Target, an HTH luxR-type domain-containing protein from Eubacteriales: MSWIDKIRMKKSRLGQPNFYENNGAYQQRLSLLTTLEYKIFMFLREGFSTEECSQRLNMKRSDVKAHVNSIYSKLNVISSAELIVKYREDS

Starting nanobody: QVQLQESGGGLVQAGSSLRLACAATGSDLPAYRMGWYRQAPGKQRGMVAIITFAGRARYADSVKGRFTISRDNAKNTVYLQMNSLKPEDTATYYCHAKVHYHGRGYFSEDDYWGQGTQVTVSS

The predicted pose of the binder on its target:
């Protein structure tokens, strides 16, 4: 069984209704994030502002903004509101 | 491979406190959700407390006000402070983590469980 098949089976078992149509495309886009971008993404998905991310990660606001713009481009969204809707986590 | 190492269980008298810890190792990504579940003999495993990467916590009604979950993202470790323990808190406590996997052009998530630590509260 391939790695991809194991992952698909685990996704089905987990029952992740918070993923919308084209879950494969969303999953591929998330794989483009660096580790730092992924940490920022987790804050953004929970509704944290750029300033809150800056404080939590001890980063300059300008650096966080640059990463947020990279995240938006990689995830094909234009705002944190769109990011939250398209990438929301099932509770 | 992600591994969860639990600690801090034991036998205590009612009204006492305990602090559980669980460290997640084996992943470059932090767990986006960690938590504690418990199972008493003859019962199903149930959620006690969960906490997200950003620190948003949820609790079972039976422990609200007595238990506090926290996490140290730098150590990928979750803690459960259990105050005012009651005999009904007696159970095996299991650490749980949801961890995302990056690699090879795809993104996924896996659930990981600890082996459990016993908490026994005598009256």

The site centered on a helical stretch of the target, where Tyr38, Lys39, Met42 and Phe43 offered a largely nonpolar surface beside the acidic Glu46. The nanobody's CDR2 loop covered the Glu46 end, CDR1 met the middle, and CDR3 reached target Gln27, Leu30 and Ser31. Numbering is sequential along each chain rather than by an antibody scheme. All structures were computed, and every statement about binding is a prediction from a modeled interface score, not a measurement.

## Round 1

The first variant combined R33H, F53M, H100W and Y106Q. Binder Phe53 had rested on target Lys39, Met42 and Phe43, and His100 had hydrogen-bonded to target Tyr38. Arg33 and Tyr106 only grazed the target.

The result was a large predicted loss, and no reliable pose emerged. Replacing two well-engaged rings may have been costly, but the four effects could not be separated.

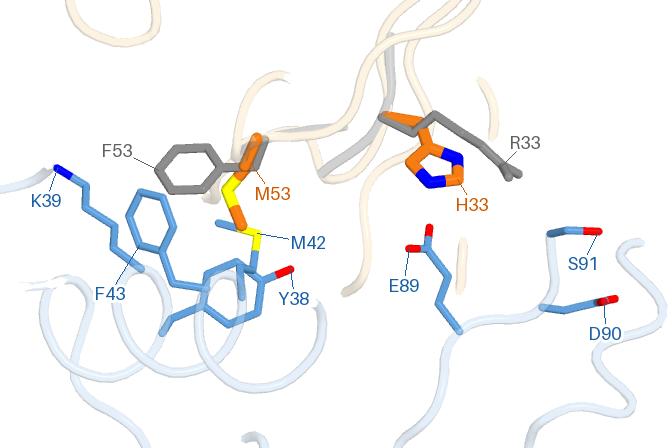
F53M and R33H on the earlier pose near target Met42, Phe43 and Glu89, with old side chains gray, new ones orange and target residues blue. Throughout, dashed lines are the polar contacts of just the one model drawn; the text counts only contacts that most of the models share.

## Round 2

L29F, F53W, G105R and F107S touched all three loops. Binder Leu29 had lain against target Thr35 and Tyr38, Phe53 against Lys39, Met42 and Phe43, and Phe107 against Gln27, Leu30, Ser31 and Tyr38. Gly105 made little contact.

Predicted affinity rose, and this became the working design. Phe29 extended its reach to target Thr34. Trp53 kept the old packing and added a hydrogen bond to the target's Lys39 backbone, something a phenyl ring cannot donate. Ser107 hydrogen-bonded to the backbone of target Gln27, while Arg105 stayed peripheral. Binder Glu109 took over from His100 in bonding to target Tyr38 and formed a salt bridge with target Arg45. Broader aromatic coverage and the new polar contacts plausibly contributed, though no mutation was isolated.

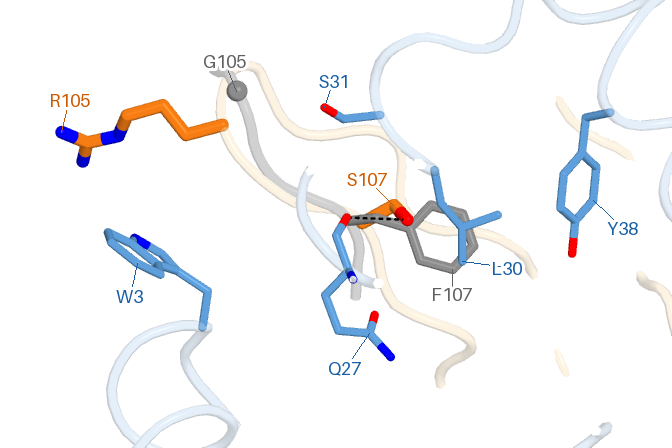
F107S and G105R beside target Gln27, Leu30, Ser31 and Tyr38.

## Round 3

Next came R33I, R56Y, H100F and Y106L. Binder Arg33 and Arg56 had formed salt bridges with target Glu89 and Glu46, respectively. His100 sat against target Tyr38, and Tyr106 was marginal.

The variant was far inferior by the score and could not be placed with confidence. Removing two positive charges that faced acidic residues was one likely cause.

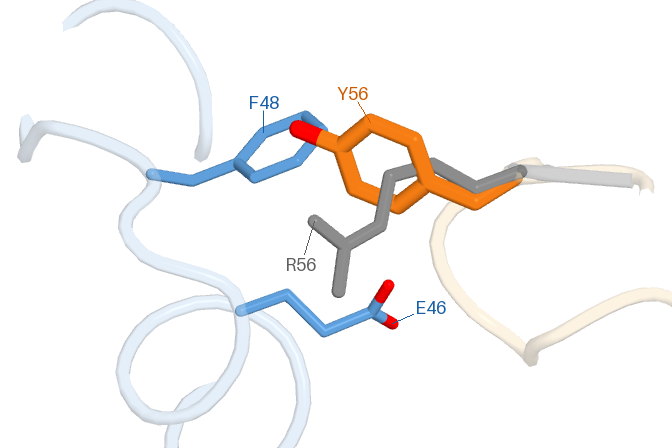
R56Y on the earlier pose, near target Glu46 and Phe48.

## Round 4

G55L added a side chain at a CDR2 position with no steady target contact.

This was predicted to diminish binding. Leu55 only brushed target Arg56, and the pose shifted: binder His102 moved onto target Leu30 and Tyr38, while Phe29 left target Thr34 and Thr35 and Tyr32 left target Met42. Glycine may have allowed a loop shape that leucine disfavored.

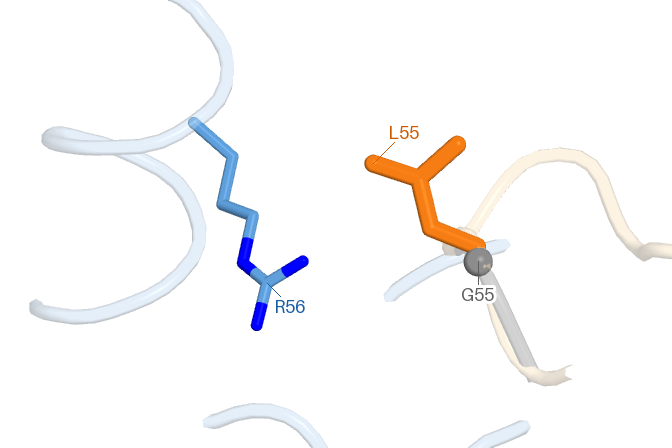
G55L near target Arg56, with the old binder laid onto the new pose.

## Round 5

P30N, R33D, K98L and Y106V were tried together. Binder Pro30 had packed against target Lys39 and Met42, and Arg33 had paired with target Glu89. Lys98 and Tyr106 lay at the fringe.

Predicted affinity fell sharply, leaving no dependable pose. An aspartate facing target Glu89 could have turned attraction into repulsion, and losing proline could have loosened CDR1.

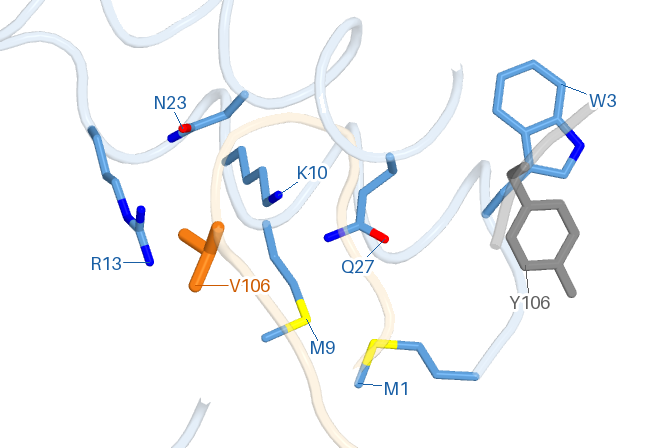
Y106V on the earlier pose, with target Trp3, Asn23 and Gln27 among its neighbors.

## Round 6

T52Y replaced a CDR2 threonine that had packed against target Glu46 and hydrogen-bonded to it.

A predicted loss followed, and the placement was uncertain. Tyrosine also has a hydroxyl, but probably held it too far out, on too bulky a ring, to reproduce that bond.

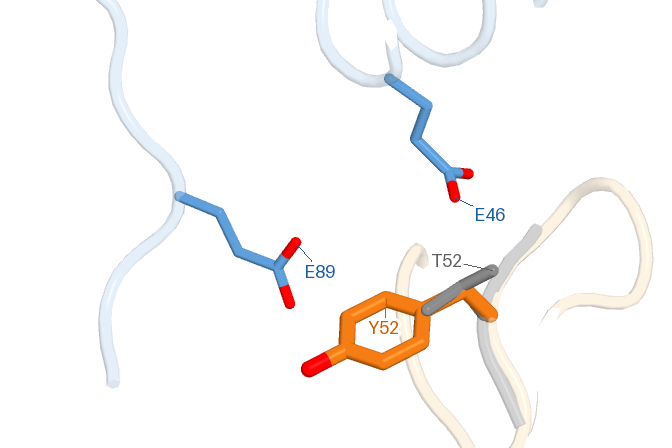
T52Y on the earlier pose, near target Glu46 and Glu89.

## Round 7

K98R and S107V both lay in CDR3. Binder Lys98 had skimmed target Asp90 and Ser91, while Ser107 had bonded to the target's Gln27 backbone and touched Leu30 and Ser31.

By the score the pair was much inferior, with no trustworthy pose. Valine lacks serine's hydroxyl and branches close to the backbone, which may have disturbed the Gln27 contact. The arginine could also have been responsible.

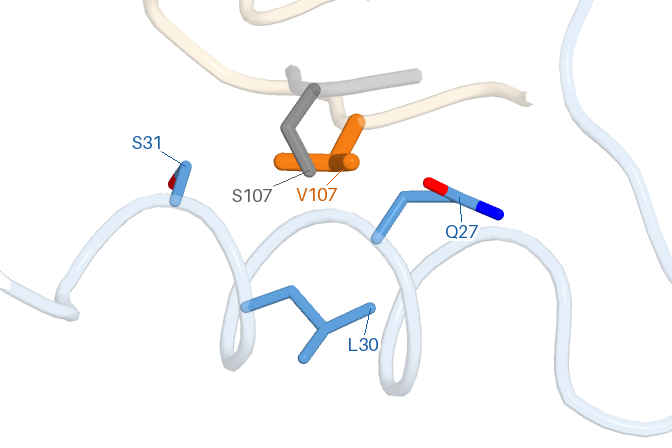
S107V beside target Gln27, Leu30 and Ser31.

## Round 8

This round made R33K, A54W, R105L and D110R. Binder Ala54 had nestled against target Phe43 and Phe48, its backbone bonding to target Glu46 and Arg56. Arg33 held the salt bridge to target Glu89, and Arg105 and Asp110 had little or no contact.

The set was predicted to diminish binding greatly, and no pose was convincing. Tryptophan may have overfilled the space alanine occupied, although it was not tested alone.

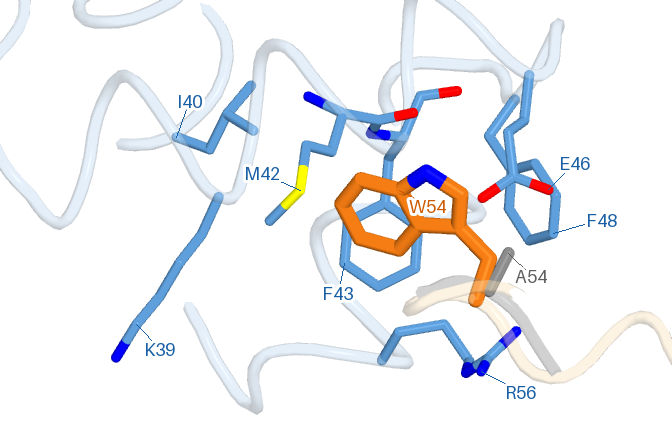
A54W on the earlier pose, among target Phe43, Glu46, Phe48 and Arg56.

## Round 9

F29P, Y32P, K98H and S107P came next. Binder Phe29 had covered target Thr34, Thr35 and Tyr38, Tyr32 had touched target Met42 and Glu89, and Ser107 had bonded to target Gln27. Lys98 was peripheral.

The predicted loss was severe, without a settled pose. Proline restricts the backbone and has no amide hydrogen to donate, so three at once probably distorted the contacting loops.

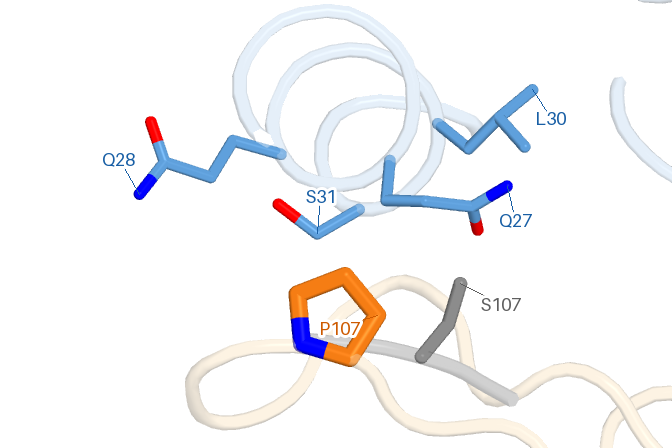
S107P near target Gln27, Gln28, Leu30 and Ser31.

## Round 10

H100K was paired with S107P. Binder His100 had leaned on target Tyr38, and Ser107 had been tied to the target's Gln27 backbone.

Predicted affinity fell, and the nanobody shifted. Lys100 lay against target Leu30 instead of Tyr38, and Pro107 touched Gln27 without hydrogen bonds. Binder Phe29 lost its packing on target Thr34, Thr35 and Tyr38, while Pro30 and His102 moved onto Tyr38. Changes in CDR3 thus appeared to unseat part of CDR1.

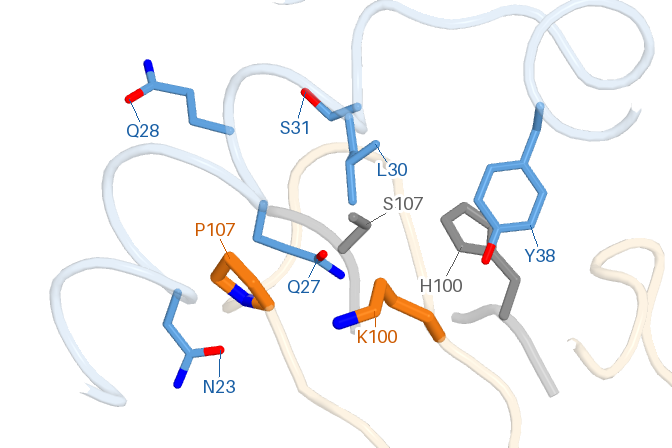
S107P and H100K near target Gln27, Leu30 and Tyr38.

## Round 11

The mutations were Y32F, A54L, H100G and S108D. Binder Tyr32 had contacted target Met42 and Glu89, Ala54 the rings of target Phe43 and Phe48, and His100 target Tyr38. Ser108 had just reached target Gln27.

This variant proved far inferior by the score and had no clear placement. Crowding at position 54 and lost packing at position 100 were both plausible causes.

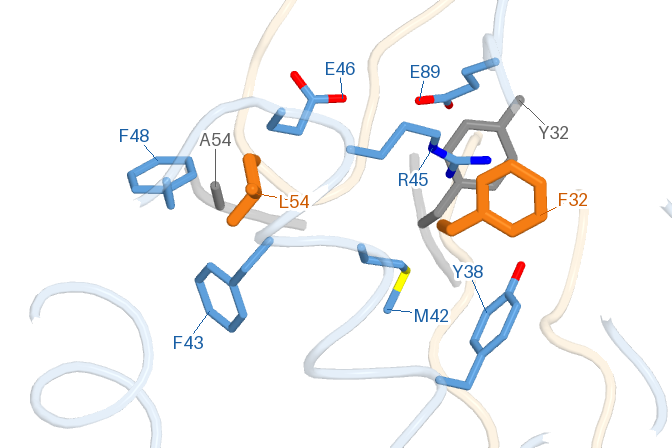
A54L and Y32F near target Met42, Phe43, Phe48 and Glu89.

## Round 12

Y32G, T52D, W53L and H102N were combined. Binder Tyr32 and Trp53 had shared target Met42, with Trp53 also spanning Lys39 and Phe43. Thr52 had bonded to target Glu46, and His102 to the target's Ser31 backbone.

A steep predicted loss resulted, and the pose was unresolved. Aspartate would be expected to repel target Glu46, and leucine could supply neither tryptophan's broad face nor its side-chain hydrogen bond.

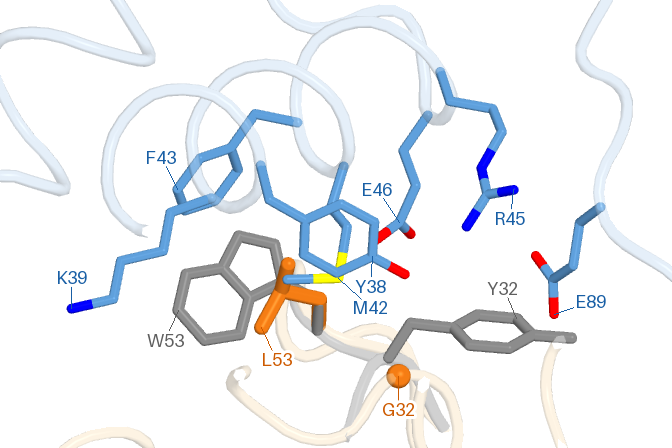
W53L and Y32G on the earlier pose, near target Lys39, Met42, Phe43 and Glu89.

## Round 13

Y32A alone removed the CDR1 ring that had rested on target Met42 and Glu89.

It was predicted to boost binding and was carried into the working design. Ala32 made only glancing contact with target Tyr38, Met42, Arg45 and Glu89. Binder Trp53 gained a backbone hydrogen bond to target Glu46, although Ser107 lost a bond to target Gln27 and binder Glu109 came near the like charge of target Glu89. The smaller residue may have let CDR2 settle more closely, suggesting that tyrosine's contacts had not been worth their bulk.

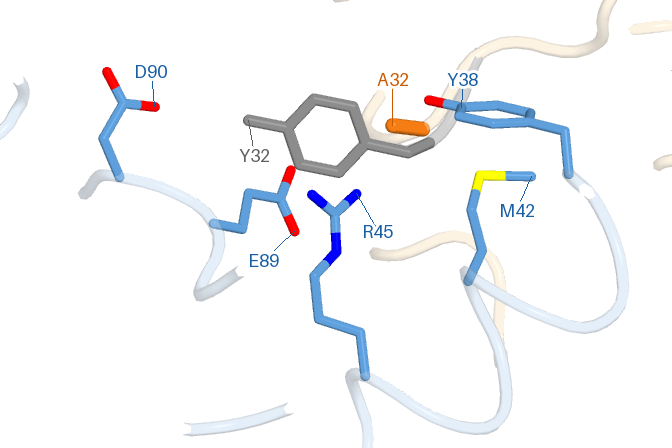
Y32A near target Tyr38, Met42, Arg45 and Glu89.

## Round 14

D110E lengthened an acidic CDR3 side chain that had no lasting contact with the target.

Predicted affinity dropped steeply, and no reliable pose remained. The contacts did not explain this; an effect on the loop's own shape was possible.

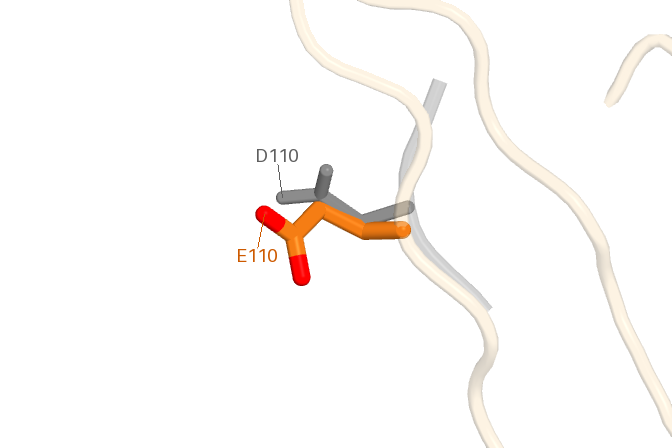
D110E on the earlier pose, with no target residue close enough to draw.

## Round 15

A32F, W53I, H100P and R104G followed. Binder Trp53 had engaged target Lys39, Met42, Phe43 and Glu46, and His100 had packed against target Tyr38. Ala32 and Arg104 made only light contact.

The combination brought a large predicted loss and an uncertain placement. It restored bulk at position 32 while removing two contacting rings, and any of these changes could have mattered.

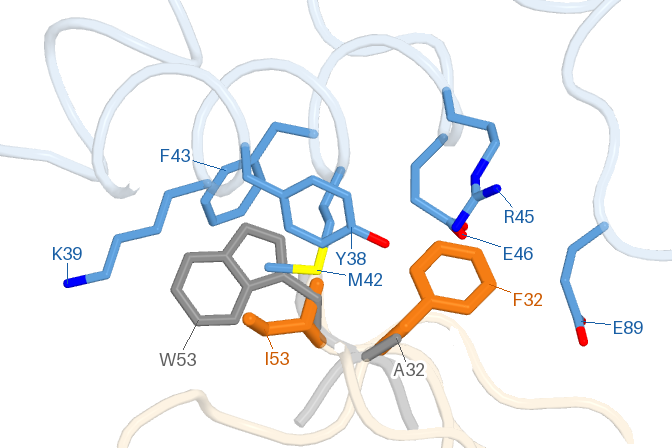
W53I and A32F near target Lys39, Met42, Phe43 and Glu46.

## Round 16

This variant carried P30Y, R56K, K98Y and S107F. Binder Pro30 had touched target Lys39, Arg56 had bonded to the target's Glu46 backbone, and Ser107 to the backbones of target Gln27 and Ser31. Lys98 had grazed target Glu89 and Asp90.

It was predicted to diminish binding markedly, with no credible pose. Lysine kept arginine's charge but perhaps not its bonding geometry. Phenylalanine had been tolerated at position 107 in the starting design, so its return was not an obvious sole cause.

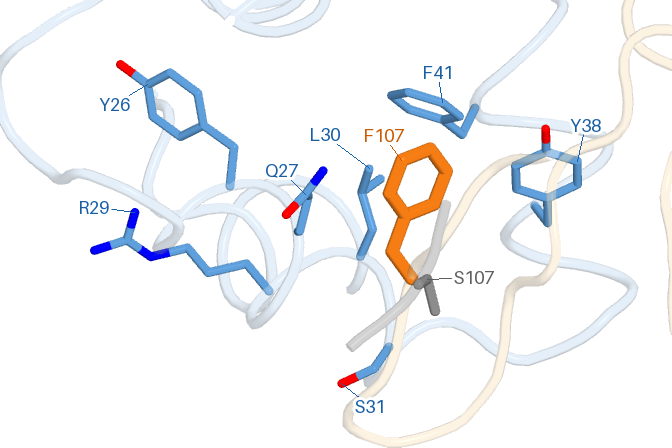
S107F on the earlier pose, near target Gln27, Leu30, Ser31 and Tyr38.

## Round 17

F29L and A32K both changed CDR1. Binder Phe29 had lain across target Thr34, Thr35 and Tyr38, and Ala32 had sat lightly near target Arg45 and Glu89.

The pair was far inferior by the score. Lys32 formed a salt bridge with target Glu89 but also approached the positive target Arg45, and Leu29 made no steady contact. Binder Trp53 and Ser107 lost their backbone bonds to target Glu46 and Gln27, respectively. The new ion pair apparently could not offset the nearby repulsion and lost contacts.

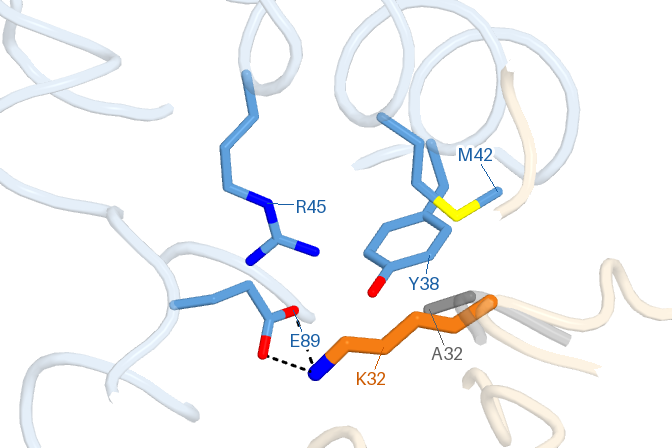
A32K among target Tyr38, Met42, Arg45 and Glu89.

## Round 18

T52S came with R104S. Binder Thr52 had packed against and hydrogen-bonded to target Glu46, while Arg104 had only brushed target Ser31.

The outcome was a predicted gain, and both mutations were kept. Ser52 preserved the hydrogen bond with less bulk, and Ser104 had no steady contact. Binder Arg33 traded its salt bridge with target Glu89 for a backbone hydrogen bond, and His102 lost its bond to target Ser31. These contacts did not clearly explain the gain or show which serine supplied it.

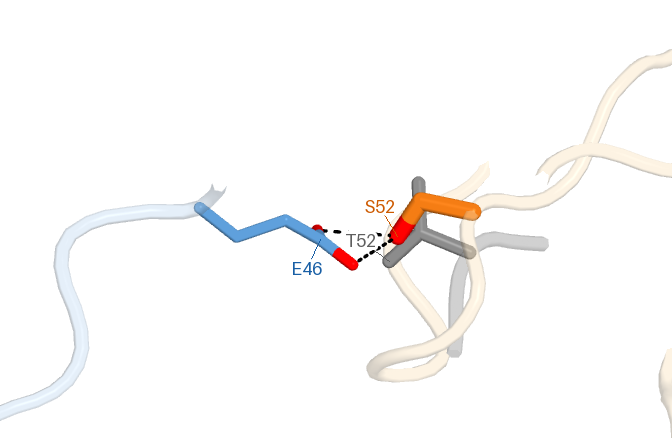
T52S beside target Glu46.

## The resulting design

The round 18 variant was the best overall, far superior to the start by the score and with a confidently modeled interface. It carried L29F, Y32A, T52S, F53W, R104S, G105R and F107S.

Final nanobody: QVQLQESGGGLVQAGSSLRLACAATGSDFPAARMGWYRQAPGKQRGMVAIISWAGRARYADSVKGRFTISRDNAKNTVYLQMNSLKPEDTATYYCHAKVHYHGSRYSSEDDYWGQGTQVTVSS

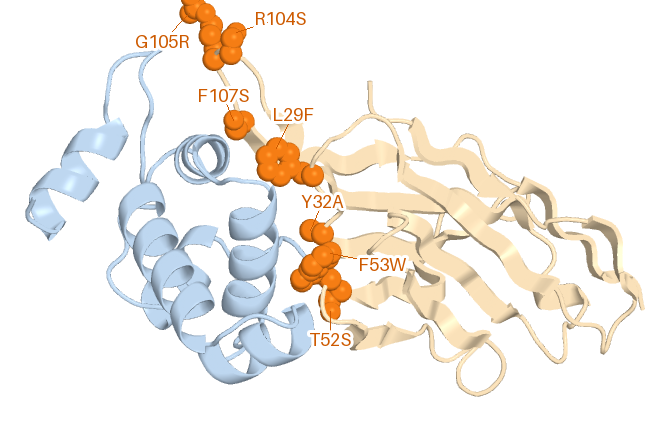
The final complex, with the target pale blue, the nanobody pale orange and side chains that differ from the start as orange spheres.

## What the predictions favored

The predictions favored aromatic coverage of the target's helical face: binder Phe29 over target Thr34, Thr35 and Tyr38, and Trp53 over Lys39, Met42 and Phe43, with Pro30 packing between them. Around target Glu46, they favored a small hydroxyl at binder position 52, a compact Ala54 and Arg56 as a charged partner. In CDR3, binder His100 packed against target Leu30 and Tyr38, while Glu109 bonded to target Gln27 and Tyr38 and paired with Arg45. Serine was favored at binder position 107, though its backbone bond to target Gln27 did not persist in the final model. Binder Arg33 engaged the target's tail from Glu89 to Ser91.

Single mutations gave the firmest guidance: alanine over tyrosine at binder position 32, no tyrosine at 52, and retention of Gly55 and Asp110 despite their lack of steady contact. Evidence from combined mutations was weaker, but argued against bulk at 54, new prolines in the contacting loops, acidic residues facing target Glu46 or Glu89, and replacing Trp53 or His100.